# Designing an antibody Fv against an MmcB-related protein

The target is a DNA repair protein MmcB-related protein from Alphaproteobacteria, possibly a single domain of it.

Target sequence: MGYAPLAEVTLPNGRRADLMALGRKGDIIIVEVKSGLEDFRIDRKWPDYAPYCDGFYFAVAPYFPEGILPDEPGLIVADAFGGAVIREAPVAPLAPARRKALTLAFARLGAMRAAGVKADTL

Starting Fv, numbered sequentially along each chain: VH: QVQLVQSGAEVKKPGSSVKVSCKASGGSFRKEPIGWVRQAPGQGLEWMGVIFPGFGVADYPQRFQGRVTITADESTATAYMELRSLRSDDTAVYYCARISSYDRGSDVFDYWGQGTLVTVSS VL: DIQMTQSPSSLSASVGDRVTITCRASDMISKFLNWYQHKPGEAPKLLIYSASNLHTGVPSRFSGSGSGTDFTLTINNLQPEDFATYYCQQLYSSDYSFGGGTKVEIK

Here is the predicted structure of the unmutated complex.
Amino acid sequence: MGYAPLAEVTLPNGRRADLMALGRKGDIIIVEVKSGLEDFRIDRKWPDYAPYCDGFYFAVAPYFPEGILPDEPGLIVADAFGGAVIREAPVAPLAPARRKALTLAFARLGAMRAAGVKADTL
Amino acid sequence: QVQLVQSGAEVKKPGSSVKVSCKASGGSFRKEPIGWVRQAPGQGLEWMGVIFPGFGVADYPQRFQGRVTITADESTATAYMELRSLRSDDTAVYYCARISSYDRGSDVFDYWGQGTLVTVSS
Amino acid sequence: DIQMTQSPSSLSASVGDRVTITCRASDMISKFLNWYQHKPGEAPKLLIYSASNLHTGVPSRFSGSGSGTDFTLTINNLQPEDFATYYCQQLYSSDYSFGGGTKVEIK
């Protein structure tokens, strides 16, 4: 989908994003995957990702129960063959200085991993 | 309750450097950026740059690039601003401020240190 | 870099007056603008964020308006504690530049 992803990214607030991705236009999204039985619980901590992205999505399997997740975030339905955006995330643009810093941190983490350096923290 | 406490006043000679500290308490140091602002006598507020402790990234306006270094020490929850090659027109009160994200895209400087007077004279 | 021009640079007013301070950006900054109050010997204090939102604890006699390039801070029913210097700050670019300030003095 034109996004460059990093998996398992630990954010400064201590949360760990399942997927953080940078778009070709400089937009940043975070995706949290919900797949197991313990994932049926209402996720009340998803607003903690807001300072670190322009849009936030849950990603679920096709079988995931409708309505368990909050209505505001974006929704992706994905399986082994691909994914589809079912609901677009509300866009809440990052402040420019924050975007610049976050983009740099993303690039550094990506570069360290590419060089074989074990890193998961922005 | 977030509180920022700065180091004490300093008198410096031209050509030397100064390093002002800003100790944060009452919040998560990694989570919130620390910005630096100064005010020369009879002048307005002037932006000097920011450190994002959680990202390990600093950014500076062009006029301070090469003269200022802003750093953070997470173990002591302290940010530092070092200004090199001091001139008499660097005489000012130097403030640190915490940058908070209220709503997405709404960064604010809501907590300020008490200020540090730096006097540069021969 | 985005330059912020405040006017007037100073004004004299009496308790009870209504004062208006303007701030103009050299480029479009949408609503990414904050207002601060600064008194001698004290740190600056946030008043308004995102052009028009009052910060917690700020009296309702303060208000902000504008979008794009032209912004206004209005103080109704001026009080003795409101005599201070006021600054706008843009947060659209990473330079986070401030206006030159407006000193509000007792007439």
């Amino acid at each position: 989908m034109g996004y460059a992803p990093l998996a398992e990214v630990t954010l400064p607030n201590g949360r760990r994003a399942d997927l953080m991705a940078l778009g070709r236009k400089g937009d940043i999204i975070i995706v949290e995957v919900k797949s197991g039985l313990e994932d049926f619980r209402i996720d009340r901590k998803w607003p903690d990702y807001a300072p670190y992205c322009d849009g936030f999505y849950f990603a679920v399997a096709p079988y995931f129960p409708e309505g368990i997740l909050p209505d505001e975030p974006g929704l992706i339905v994905a399986d082994a063959f691909g994914g589809a955006v079912i609901r677009e995330a509300p866009v809440a643009p990052l402040a420019p200085a924050r975007r610049k810093a976050l983009t740099l941190a993303f690039a550094r983490l990506g570069a360290m991993r590419a060089a074989g350096v074990k890193a998961d923290t922005l | 309750q977030v509180q920022l406490v700065q180091s004490g006043a300093e008198v410096k000679k031209p050509g030397s450097s100064v390093k002002v500290s800003c100790k944060a308490s009452g919040g998560s140091f990694r989570k919130e950026p620390i910005g630096w602002v100064r005010q020369a006598p009879g002048q307005g507020l002037e932006w000097m740059g920011v450190i994002f402790p959680g990202f390990g990234v600093a950014d500076y306006p062009q006029r301070f690039q090469g003269r200022v270094t802003i750093t953070a020490d997470e173990s002591t929850a302290t940010a530092y601003m070092e200004l090199r090659s001091l001139r008499s027109d660097d005489t000012a009160v130097y403030y640190c401020a915490r940058i908070s994200s209220y709503d997405r895209g709404s960064d604010v400087f809501d907590y300020w240190g008490q200020g540090t007077l730096v006097t540069v004279s021969s | 870099d985005i330059q912020m021009t405040q006017s007037p640079s100073s004004l004299s007013a009496s308790v009870g007056d209504r004062v208006t301070i303007t701030c103009r950006a050299s480029d479009m900054i949408s609503k990414f603008l904050n207002w601060y109050q600064h008194k001698p010997g004290e740190a600056p204090k946030l008043l308004i964020y995102s052009a028009s939102n009052l910060h917690t604890g700020v009296p309702s006699r303060f208000s902000g308006s504008g979008s794009g390039t032209d912004f206004t801070l209005t103080i109704n029913n001026l009080q003795p504690e409101d005599f201070a210097t006021y600054y706008c700050q843009q947060l659209y670019s990473s330079d986070y530049s401030f206006g030159g300030g407006t000193k509000v003095e007792i007439k």

All structures and outcomes described here are computed predictions about the binding interface, not measurements.

## Trial 1: heavy-chain Gly105→Asn

Heavy-chain Gly105→Asn, in CDR-H3, is predicted to stabilize the complex. Glycine only grazes target Pro93 and Ala95. Asparagine hydrogen-bonds to the backbone of target Ala50, Cys53 and Ala92 and rests against Pro93 and Leu94. Nearby, the target's Arg98 gains a backbone hydrogen bond with heavy-chain Ile99 and closer contact with heavy-chain Asp107.

An amide can both donate and accept hydrogen bonds, which probably suits this patch of accessible backbone. The change enters the running best.

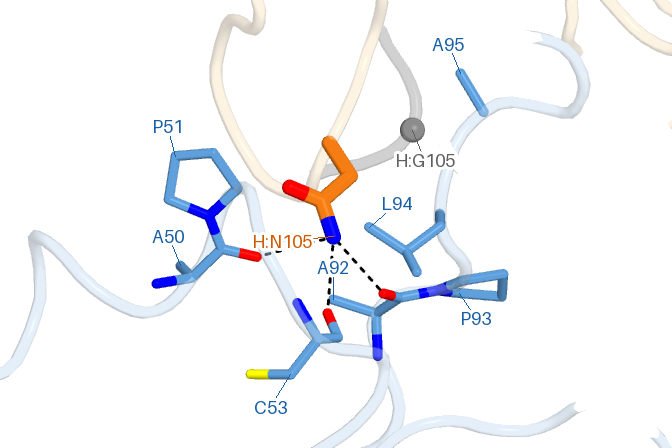
Heavy-chain Gly105→Asn near target Ala50, Cys53 and Ala92 to Ala95, with the old side chain in gray, the new one in orange and target residues in blue. Here and below, any dashes link polar atoms that lie close in one sampled model; some don't hold up in repeat predictions, and the text doesn't count them.

## Trial 2: light-chain Phe32→Trp

In CDR-L1, light-chain Phe32→Trp is predicted to be harmless but no help. Neither ring makes lasting contact with the target, so the extra aromatic surface apparently has nothing to bury itself against. Phenylalanine stays.

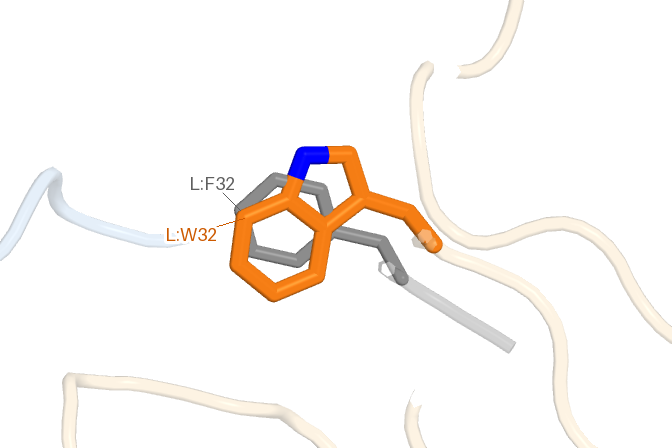
Light-chain Phe32→Trp, with no target residue near enough to be drawn.

## Trial 3: heavy-chain Ser100→Ala

Heavy-chain Ser100→Ala is predicted to leave the complex about as stable as before. Both versions of this CDR-H3 residue merely brush target Arg98, which suggests that the serine hydroxyl contributes little to the interface. The running best keeps serine.

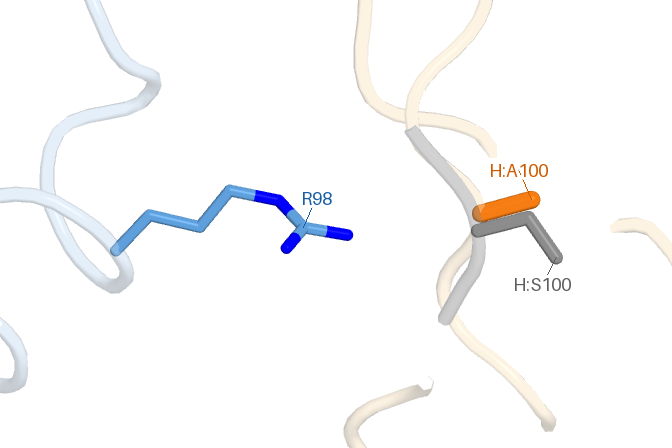
Heavy-chain Ser100→Ala beside target Arg98.

## Trial 4: heavy-chain Gly54→Trp

The prediction for heavy-chain Gly54→Trp, in CDR-H2, is that it destabilizes the complex. Glycine lightly touches target Pro12 and Leu122. The tryptophan variant cannot be placed reliably, so its contacts are unknown.

The indole may be too bulky here, or the loop may need a backbone conformation that glycine adopts more easily. Both explanations are tentative, and the change is dropped.

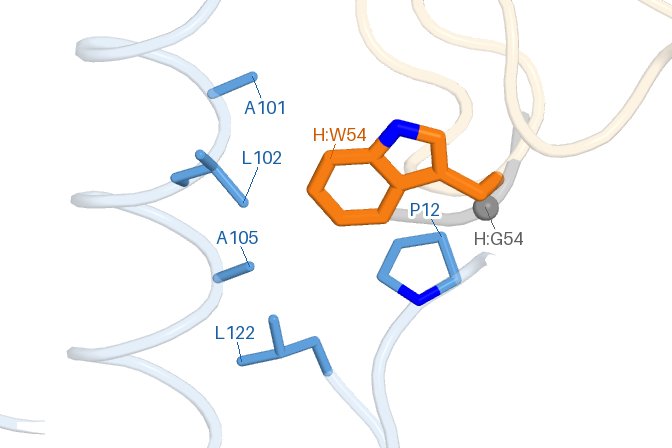
Heavy-chain Gly54→Trp with target Pro12, Ala101, Leu102, Ala105 and Leu122.

## Trial 5: heavy-chain Asp107→Glu

Heavy-chain Asp107→Glu, in CDR-H3, is predicted to be helpful. Both acids lie against target Ala95 and form a salt bridge with target Arg98. With glutamate, however, Arg98 loses its packing against this position and against heavy-chain Pro33, along with the backbone hydrogen bond involving heavy-chain Ile99.

The contacts alone therefore do not explain the gain. Perhaps the extra methylene lets the carboxylate meet the arginine with less strain. Glutamate is carried forward.

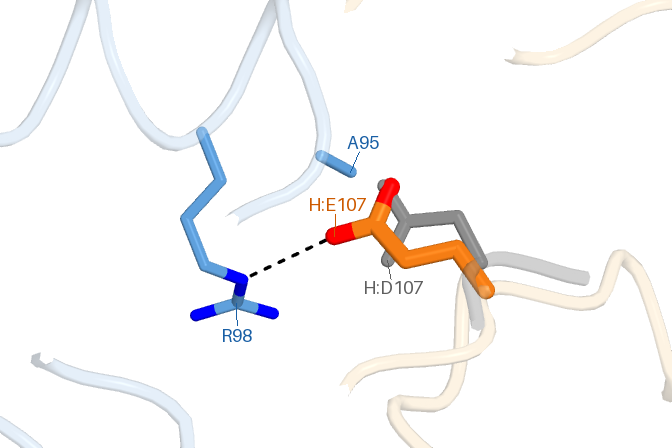
Heavy-chain Asp107→Glu next to target Ala95 and Arg98.

## Trial 6: heavy-chain Phe55→Leu

Heavy-chain Phe55→Leu is predicted to have a neutral effect. From CDR-H2, phenylalanine nestles among Ala101, Leu102 and Ala105 of a target helix and the target loop residues Pro12, Tyr52 and Leu122. Leucine gives up Tyr52 and Ala105 but holds the rest.

Covering the core of this hydrophobic patch seems to be enough, with or without an aromatic ring. With nothing gained, phenylalanine remains.

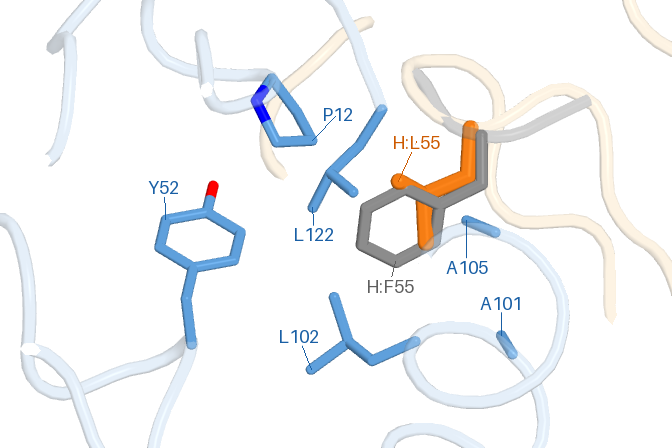
Heavy-chain Phe55→Leu among target Pro12, Tyr52, Ala101, Leu102, Ala105 and Leu122.

## Trial 7: heavy-chain Val57→Ile

Also in CDR-H2, heavy-chain Val57→Ile is predicted to stabilize the complex. Valine sits against Ala101 and Leu104 of the target helix, and isoleucine keeps both while reaching Ala105.

Isoleucine has valine's branched shape with one more carbon. That modest extension probably fills the space left by the helix's short alanine side chains. It joins the running best.

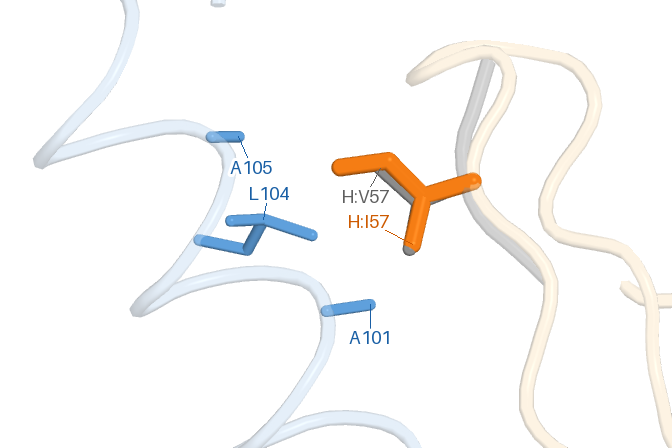
Heavy-chain Val57→Ile against target Ala101, Leu104 and Ala105.

## Trial 8: heavy-chain Lys31→Ser

Heavy-chain Lys31→Ser, in CDR-H1, is predicted to be a helpful change. Lysine contacts target Asn13, whereas serine contacts both Asn13 and Pro12. In CDR-H3, heavy-chain Ser101 also comes to rest against target Pro51.

The lysine has no salt bridge to lose, and removing its long, flexible side chain may let the antibody settle closer to these target loops. Serine is kept.

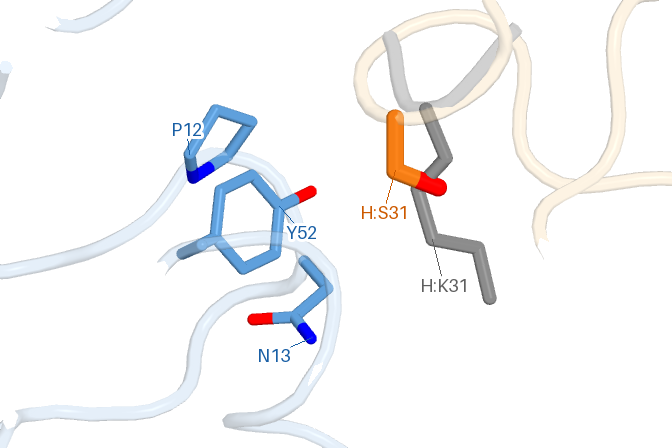
Heavy-chain Lys31→Ser near target Pro12, Asn13 and Tyr52.

## Trial 9: heavy-chain Ile57→Tyr

Heavy-chain Ile57→Tyr is predicted to be harmful. Like isoleucine, tyrosine touches target Ala101 and Leu104, but it trades Ala105 for Lys100.

Taken with the valine result, this suggests that shape matters more than size here: a branched aliphatic group seems to fit the helix better than a long, flat ring with a polar tip. The running best retains isoleucine.

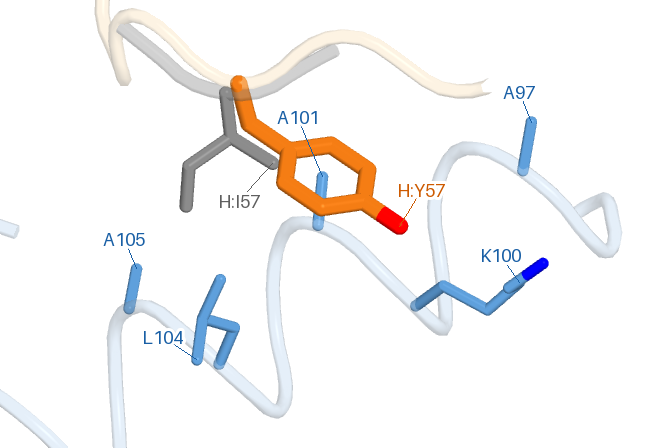
Heavy-chain Ile57→Tyr alongside target Ala97, Lys100, Ala101, Leu104 and Ala105.

## Trial 10: light-chain Tyr92→Arg

A more stable complex is predicted for light-chain Tyr92→Arg, in CDR-L3. Tyrosine and arginine each make only glancing contact with target Pro96, and no new hydrogen bond or salt bridge to the target appears. The contacts leave this gain unexplained, so it offers no general rule about charge. Arginine goes into the running best.

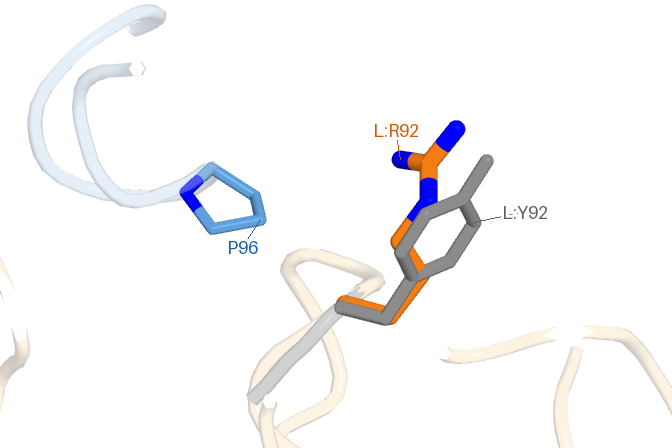
Light-chain Tyr92→Arg near target Pro96.

## Trial 11: heavy-chain Phe55→Trp

Heavy-chain Phe55→Trp is predicted to be harmless, without improving on the running best. Tryptophan meets the same target residues as phenylalanine: Pro12, Tyr52, Ala101, Leu102, Ala105 and Leu122. The patch appears to have room for the larger ring but offers it no new partner. Phenylalanine stays.

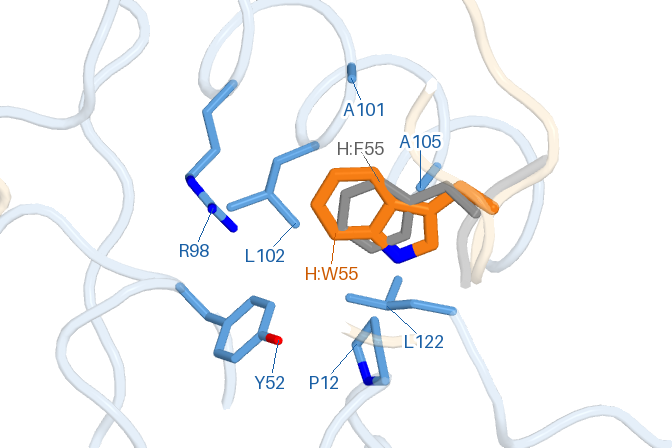
Heavy-chain Phe55→Trp among target Pro12, Tyr52, Arg98, Ala101, Leu102, Ala105 and Leu122.

## Trial 12: heavy-chain Phe55→Leu

Made on a running best that now includes heavy-chain Ile57 and Ser31 and light-chain Arg92, heavy-chain Phe55→Leu is predicted to neither stabilize nor destabilize the complex. Leucine again loses target Tyr52 and Ala105. Elsewhere, heavy-chain Arg30 gains a hydrogen bond to the backbone of target Pro12, while heavy-chain Ser101 loses touch with target Pro51.

These shifts may offset one another. Across leucine, phenylalanine and tryptophan, the position looks tolerant of hydrophobic side chains of quite different sizes. The change is not adopted.

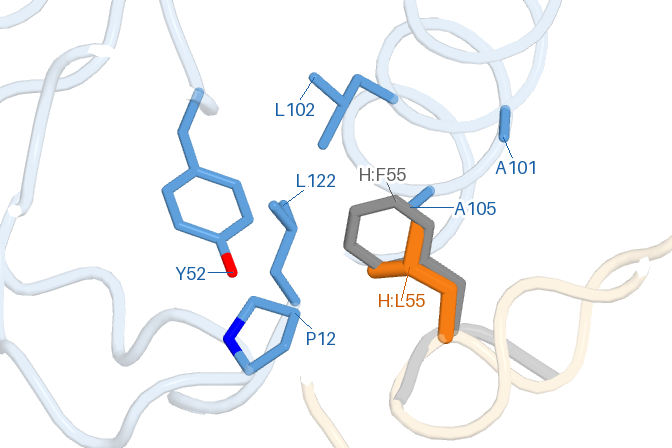
Heavy-chain Phe55→Leu with target Pro12, Tyr52, Ala101, Leu102, Ala105 and Leu122.

## Trial 13: light-chain Tyr96→Phe

Light-chain Tyr96→Phe, in CDR-L3, is predicted to destabilize the complex severely. Tyrosine leans on target Pro96 and Ala97 and hydrogen-bonds to the backbone of Ala97. Phenylalanine still touches Ala97 but loses both the hydrogen bond and the Pro96 contact.

Only a hydroxyl separates the two residues. Backbone groups at the start of a helix lack their usual partners within the helix, so the hydroxyl probably satisfies one while anchoring the ring. Tyrosine is retained.

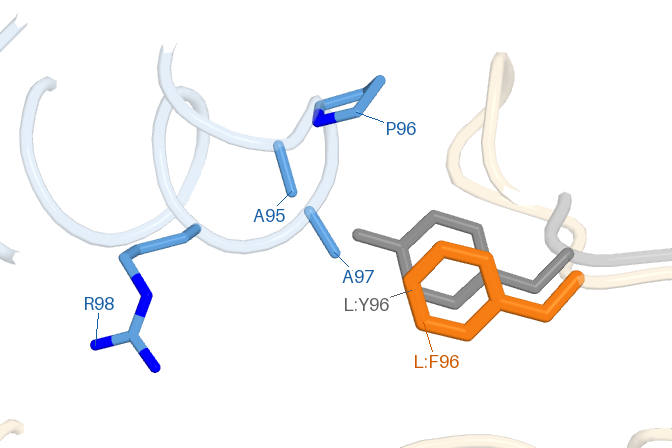
Light-chain Tyr96→Phe beside target Ala95, Pro96, Ala97 and Arg98.

## Trial 14: heavy-chain Arg30→Trp

In CDR-H1, heavy-chain Arg30→Trp is predicted to be harmful. Both residues lie against target Pro12, so the contacts give no clear cause. A rigid, hydrophobic ring may suit this spot less well than a flexible, charged chain. Arginine stays.

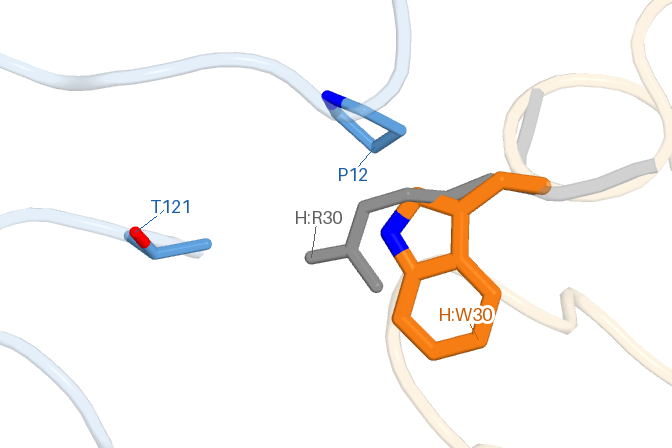
Heavy-chain Arg30→Trp near target Pro12 and Thr121.

## The final design

The overall best is the design from trial 10, carrying heavy-chain Lys31→Ser/Val57→Ile/Gly105→Asn/Asp107→Glu and light-chain Tyr92→Arg. It is predicted to form a far more stable complex than the starting Fv, and its interface is modelled with confidence.

Final sequence: VH: QVQLVQSGAEVKKPGSSVKVSCKASGGSFRSEPIGWVRQAPGQGLEWMGVIFPGFGIADYPQRFQGRVTITADESTATAYMELRSLRSDDTAVYYCARISSYDRNSEVFDYWGQGTLVTVSS VL: DIQMTQSPSSLSASVGDRVTITCRASDMISKFLNWYQHKPGEAPKLLIYSASNLHTGVPSRFSGSGSGTDFTLTINNLQPEDFATYYCQQLRSSDYSFGGGTKVEIK

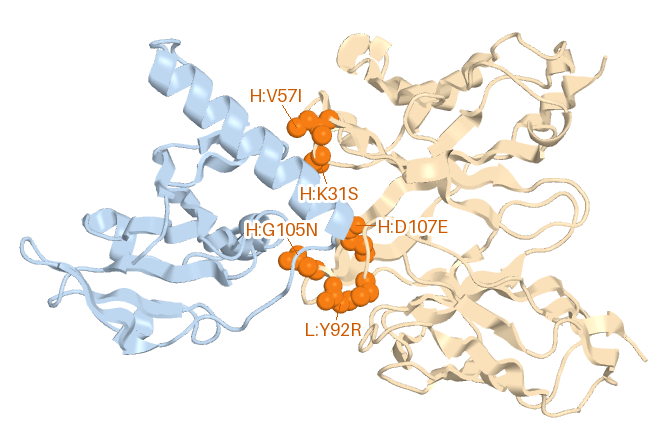
The whole final complex, with the target in pale blue, the binder in pale orange and the side chains that differ from the start as orange spheres.

## What this target wants from a binder

The predictions favor a binder that grips the target helix from Pro96 to Ala105 and reaches the loops beside it. Hydrophobic cover comes from heavy-chain Phe52, Phe55 and Ile57. Position 55 accepts leucine or tryptophan about equally well, while position 57 prefers isoleucine to valine or tyrosine.

Hydrogen bonds to the target backbone also appear central. The predictions favor asparagine at heavy-chain 105, facing target Ala50, Cys53 and Ala92, and strongly favor tyrosine over phenylalanine at light-chain 96, facing target Ala97.

The helix's positive charges are met by acids. Heavy-chain 107 pairs with target Arg98, with glutamate favored over aspartate, and heavy-chain Asp59, never varied, pairs with target Lys100. Near target Pro12 and Asn13, a small serine is favored over lysine at heavy-chain 31. Arginine is favored at light-chain 92, for reasons that remain unclear.

The predictions argue against tryptophan at heavy-chain 30 or 54, tyrosine at heavy-chain 57 and, above all, removing the hydroxyl of light-chain Tyr96.